The target is a DUF4404 family protein from Pseudomonas: MPDREKLKQQADIVSKQLEEHPDLPLEKRQALEKLVADLNFQLQMEPGAQSPSIADDFNKAAIEFESSHPGLAGAFRNIVTTLGSMGI

The starting binder is a nanobody, numbered sequentially along its chain: QGQLVESGGGLVQPGGSLRLSCADAGSTSSFAYMGWYRQAPGKERELVAKIYSYGTIDYADFVKGRFTISRDNAKSTLYLQMNSLKPEDTAMYYCAKITRLSLSDWKAYWGQGTRVTVSA

Modelled complex:
Amino acid sequence: MPDREKLKQQADIVSKQLEEHPDLPLEKRQALEKLVADLNFQLQMEPGAQSPSIADDFNKAAIEFESSHPGLAGAFRNIVTTLGSMGI
Amino acid sequence: QGQLVESGGGLVQPGGSLRLSCADAGSTSSFAYMGWYRQAPGKERELVAKIYSYGTIDYADFVKGRFTISRDNAKSTLYLQMNSLKPEDTAMYYCAKITRLSLSDWKAYWGQGTRVTVSA
């Protein structure tokens, strides 16, 4: 599916950007790594085996990081948009 | 690699307790998280609890303090202590693990499940 492939691509971009931001406090890094793990698990679930909505969590992260890490915030917003077009 | 074997299910009366185990046999890989999911007849599989490699724990709202997830890292075994069981907890309970194989390569593993039945 194009949307699932796009979402996987976007998840990989976030993973790369997290490695490129050693300035992140440990607690914030761990919170974002949880979101990435949850997203990758969602990508492996069958349709109908629903997880809690992850889109709200990425949207909150986008708002939180807009000022300090605009590149990460942009990546989070792209994930929210793709999740929306998938009906999640 | 990544074989998950659940045990501890059974028949129990309302208000009773069960302890589920999930052995991660043959695996030496690190994991991002492990968790318990359940599926009642005619329903979708739903999260019960998960524990991340950093020790953070998430519970589904319906747990309301009745269940406790834990992991024995030395034995590579995940547990779910279920107390104050209700008939609506009747389901097949599955163990799941997600492992990060590389920066972009992730793999999820599922057990075969253990049945929990709560009835008088």

All structures and outcomes here are computed predictions, with no experimental confirmation.

What impact does Leu103Ile, in the binder's CDR3, have on binding strength?

Predicted binding is essentially unaffected, so the starting design remains the incumbent. Isoleucine lies against the target's Ser15, Lys16 and Glu19 just as leucine does, which suggests that either aliphatic shape fits. The binder's Arg100 loses its hydrogen bond to target Ser15 at no evident cost.

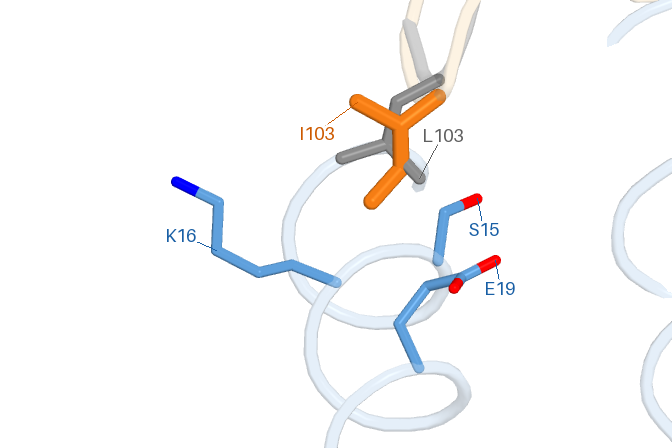
Leu103Ile, with the old side chain in gray, the new one in orange, and target residues Ser15, Lys16 and Glu19 in blue. Throughout, dashed lines are the polar contacts of just the one model drawn; the description keeps to bonds found in a majority of the models.

In your opinion, does Lys107Thr in CDR3 push affinity up or down?

Down, according to the prediction. Lysine only grazes the target's Gln44, yet the threonine variant cannot be placed reliably on the target. So faint a contact does not explain the drop; perhaps a beta-branched residue disturbs the loop's shape.

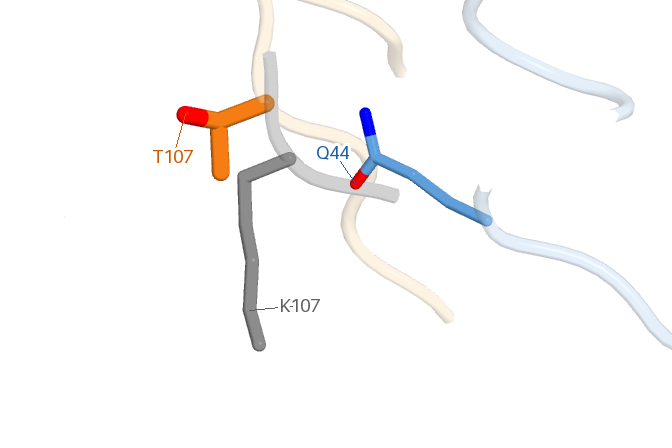
Lys107Thr beside the target's Gln44.

Consider Tyr54Glu in CDR2. Does it raise, lower or preserve binding?

It raises predicted binding, and the variant becomes the incumbent. Tyrosine rests on the target's Gln30 and Glu33 and hydrogen-bonds to the latter. Glutamate trades these contacts for a salt bridge with target Lys34, which also gains a hydrogen bond from the binder's Thr56. Pairing with that lysine's positive charge seems to be worth more than the ring's contacts.

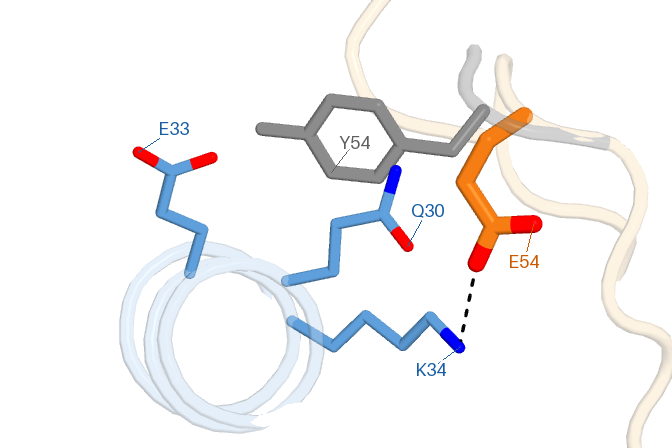
Tyr54Glu with target residues Gln30, Glu33 and Lys34.

Is it correct to say that the Ser104Leu variant, altered in CDR3, outperforms the incumbent?

Yes, it is predicted to bind better, and Leu104 is carried forward with Glu54. Both serine and leucine touch the target's Asp12 and hydrogen-bond through the backbone to its Lys8, while leucine also reaches its Lys16. A side chain less polar than serine may sit better along this helix, though the added contact need not be the cause.

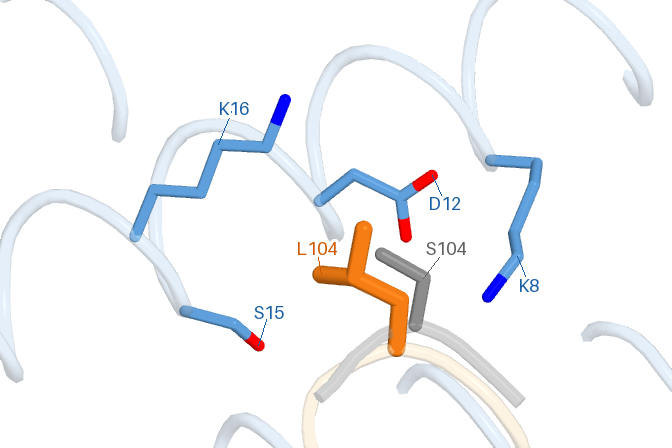
Ser104Leu with target residues Lys8, Asp12, Ser15 and Lys16.

Can you say whether Ala108His in CDR3 raises binding?

It doesn't; predicted binding falls sharply. Alanine nestles against the target's Phe41 and Gln44, and its backbone hydrogen-bonds to that glutamine. With histidine, no dependable binding arrangement emerges, probably because the ring is too large for a space that suits a methyl group.

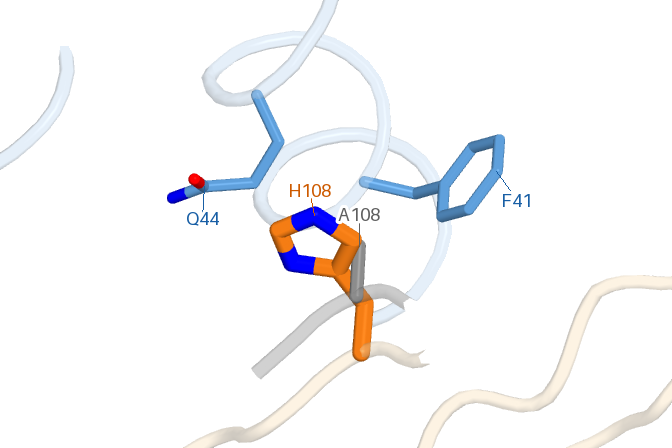
Ala108His beside the target's Phe41 and Gln44.

Does the CDR3 substitution Trp106Gln represent an improvement in binding?

No, it is a large predicted regression. Tryptophan covers the target's Val36, Ala37 and Asn40 and makes a backbone hydrogen bond to its Gln44. The glutamine variant's position on the target is uncertain. A smaller, polar side chain presumably cannot replace the broad indole on this partly hydrophobic patch.

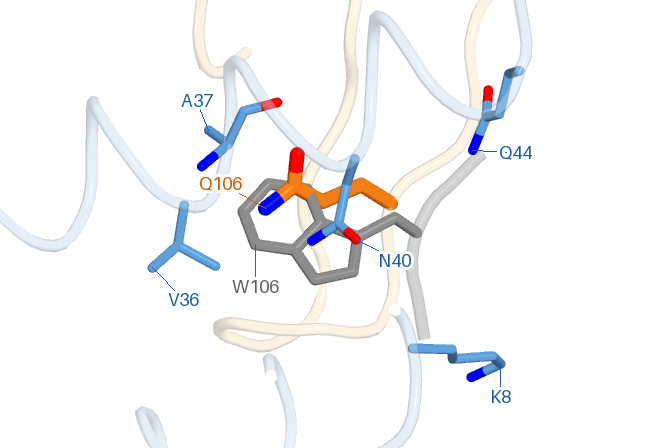
Trp106Gln with target residues Lys8, Val36, Ala37, Asn40 and Gln44.

How does Leu103Lys in CDR3 affect binding strength?

Computed binding strength decreases. In the incumbent, leucine contacts the target's Ser15 and Glu19. Lysine keeps the Glu19 contact and adds a salt bridge there, but leaves Ser15, and the binder's Arg100 loses its hydrogen bond to that serine. Since the isoleucine variant sheds the same bond harmlessly, lost aliphatic packing is the likelier cause.

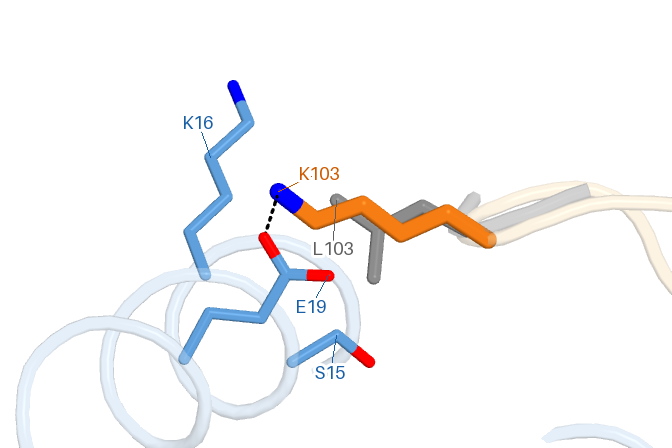
Leu103Lys with target residues Ser15, Lys16 and Glu19.

Which way would you expect Tyr33Phe in CDR1 to push affinity?

Predicted affinity goes up, and Phe33 joins Glu54 and Leu104 in the incumbent. The ring stays against the target's Ala37 and Phe41, while the contact with its Asp38 disappears along with the hydroxyl. This largely nonpolar spot may prefer a ring with no polar group to bury.

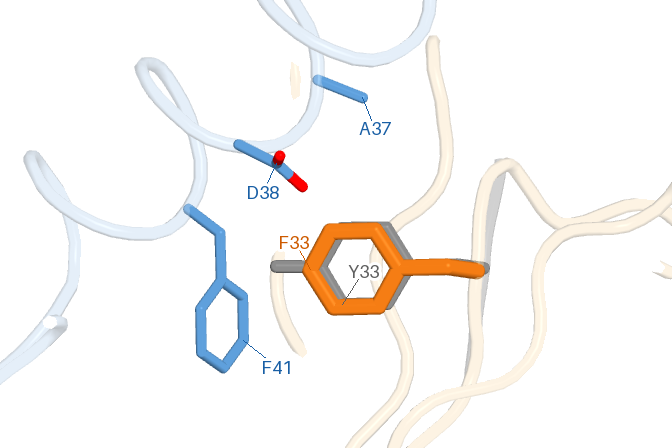
Tyr33Phe with target residues Ala37, Asp38 and Phe41.

Take Tyr52Glu in CDR2. Does this step raise, lower or preserve binding?

It greatly lowers predicted binding. Tyrosine leans on the target's Lys34 and Asp38 and hydrogen-bonds to the aspartate, whereas the glutamate variant yields no trustworthy complex. Losing the ring probably matters, and a negative charge near Asp38 may add repulsion.

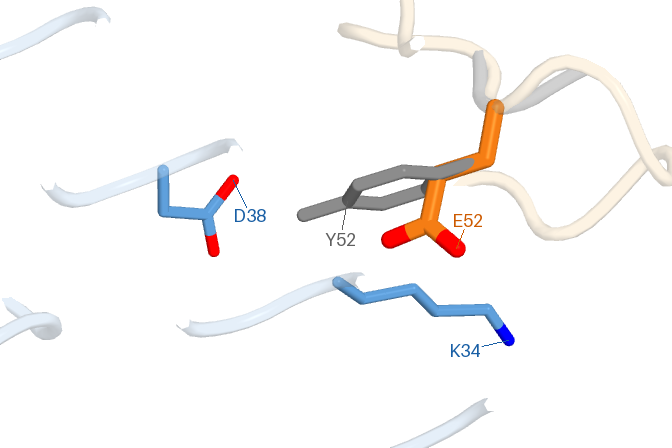
Tyr52Glu laid onto the incumbent's pose, with the target's Lys34 and Asp38.

Would it be accurate to say that Tyr52Gln, at the same CDR2 position, outperforms the incumbent?

No, it is predicted to underperform by a wide margin. Glutamine is neutral and could in principle replace tyrosine's hydrogen bond to target Asp38, yet the variant has no reliable placement. Charge repulsion alone therefore seems unable to account for this position's sensitivity.

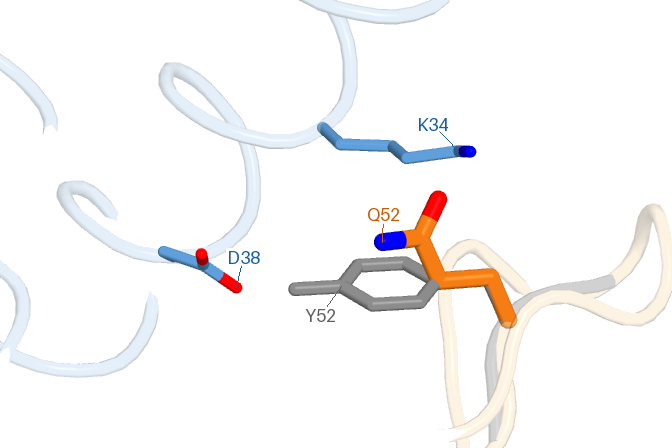
Tyr52Gln overlaid on the incumbent's pose, with the target's Lys34 and Asp38.

Would you say that Leu104Thr in CDR3 raises binding?

It doesn't; modelled binding is about flat, and Leu104 stays. Threonine keeps the backbone hydrogen bond to target Lys8 and the contact with Asp12, but falls short of Lys16. Elsewhere, the binder's framework Glu44 gains a contact with target Gln50. Reaching Lys16 thus appears optional, and the contacts do not fully explain leucine's advantage over serine.

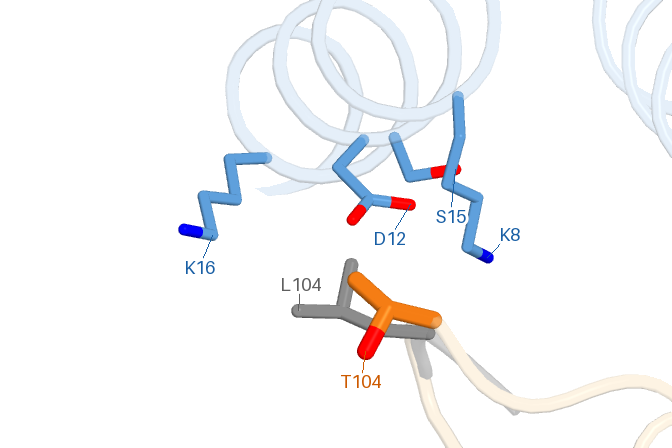
Leu104Thr with target residues Lys8, Asp12, Ser15 and Lys16.

Is the CDR2 variant Tyr52Leu an improvement in binding?

No, the prediction shows a severe regression. Leucine offers hydrophobic bulk but has neither the flat ring that lies along the target's Lys34 and Asp38 nor the hydroxyl to bond with Asp38. No convincing complex results, which suggests that hydrophobicity alone is insufficient here.

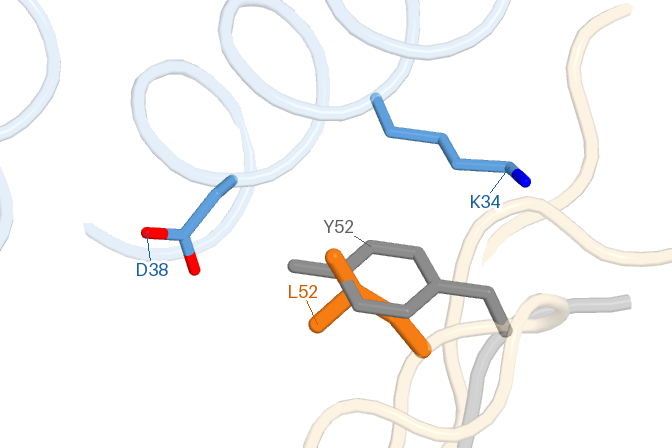
Tyr52Leu beside the target's Lys34 and Asp38.

What does Lys50Arg in CDR2 do to binding strength?

Expected binding strength is about the same, and the incumbent keeps Lys50. Lysine and arginine each form a salt bridge with the target's Asp38, so the positive charge seems to count for more than the shape of the group carrying it.

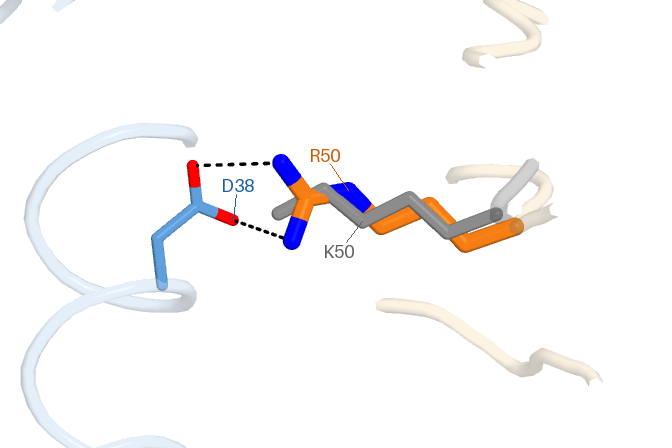
Lys50Arg beside the target's Asp38.

Do you think Ile98Gly in CDR3 moves affinity up or down?

Down, and steeply, in the prediction. Isoleucine presses against the target's Asn40 and Phe41, and with glycine the binder finds no well-defined position. Removing the side chain probably leaves a gap at the interface and may also loosen the loop.

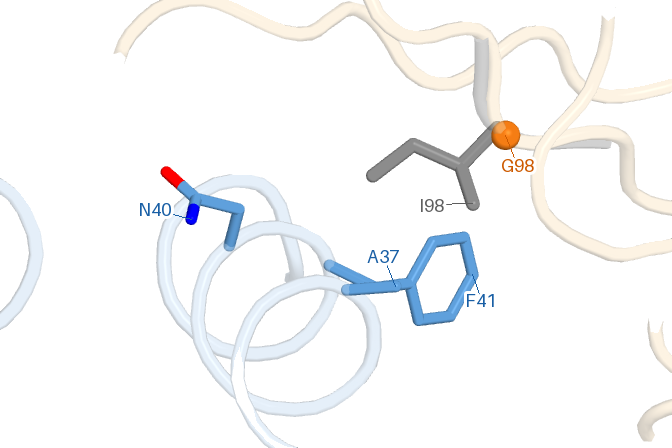
Ile98Gly laid onto the incumbent's pose, with target residues Ala37, Asn40 and Phe41.

Consider Lys107Gln in CDR3. Is binding raised, lowered or preserved?

Predicted binding is roughly preserved, and Lys107 stays. Glutamine, like lysine, only brushes the target's Gln44. The positive charge appears dispensable, which fits the idea that threonine's drawback is its shape.

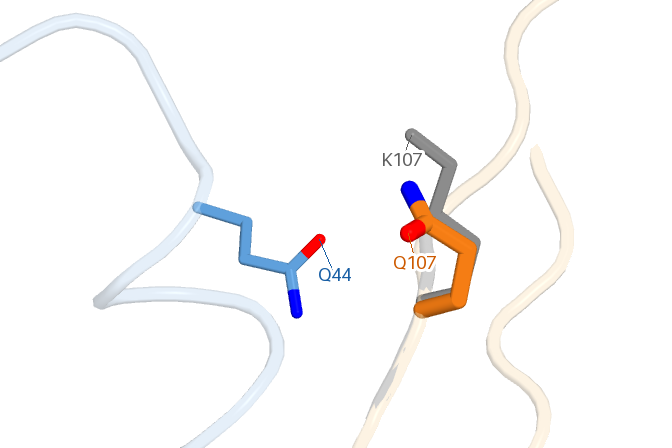
Lys107Gln beside the target's Gln44.

Is it correct that the CDR3 variant Arg100Asn outperforms the incumbent?

No, it is predicted to bind far more weakly. Arginine links two target helices through a hydrogen bond to Ser15 and a salt bridge with Glu33. The asparagine variant cannot be positioned with any certainty, plausibly because a short, neutral side chain supplies neither the reach nor the charge.

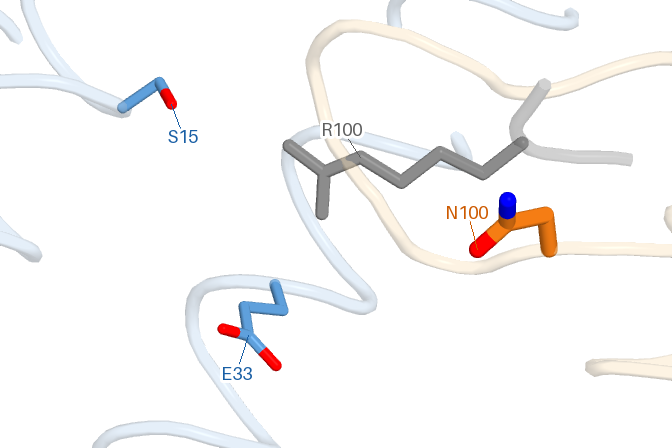
Arg100Asn with the target's Ser15 and Glu33.

The best design overall carries Tyr33Phe, Tyr54Glu and Ser104Leu, and is predicted to bind far better than the start: QGQLVESGGGLVQPGGSLRLSCADAGSTSSFAFMGWYRQAPGKERELVAKIYSEGTIDYADFVKGRFTISRDNAKSTLYLQMNSLKPEDTAMYYCAKITRLSLLDWKAYWGQGTRVTVSA

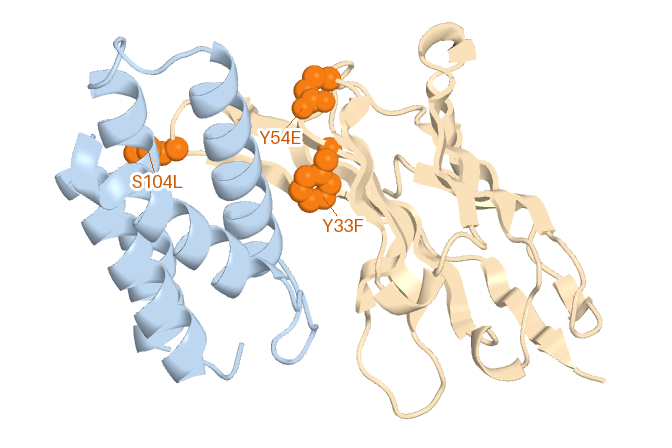
The whole final complex, with the target in pale blue, the binder in pale orange and the side chains that differ from the start as orange spheres.

The predictions favor a binder that fits closely around the target's helical surface from Val36 to Gln44, especially Phe41. On the binder, that means a large aromatic at Trp106, aliphatic bulk at Ile98, a small side chain at Ala108 and phenylalanine in preference to tyrosine at 33. The binder's Tyr37, Ala96 and Trp110 also surround target Phe41, though no substitution tests them.

Around this core, the predictions favor complementary charges: binder Glu54 opposite target Lys34, lysine or arginine at binder position 50 opposite target Asp38, and binder Arg100 opposite target Glu33. Binder position 52 does best with tyrosine, which combines ring packing with a hydrogen bond. Along the target helix from Lys8 to Glu19, leucine or isoleucine suits binder position 103, and leucine or threonine suits 104.

The changes to avoid most, by these predictions, are replacing the binder's Tyr52 or Trp106 with nonaromatic residues, stripping the side chain from Ile98, crowding position 108 and making Arg100 short and neutral. Lysine at 103 and threonine at 107 carry smaller but clear predicted costs.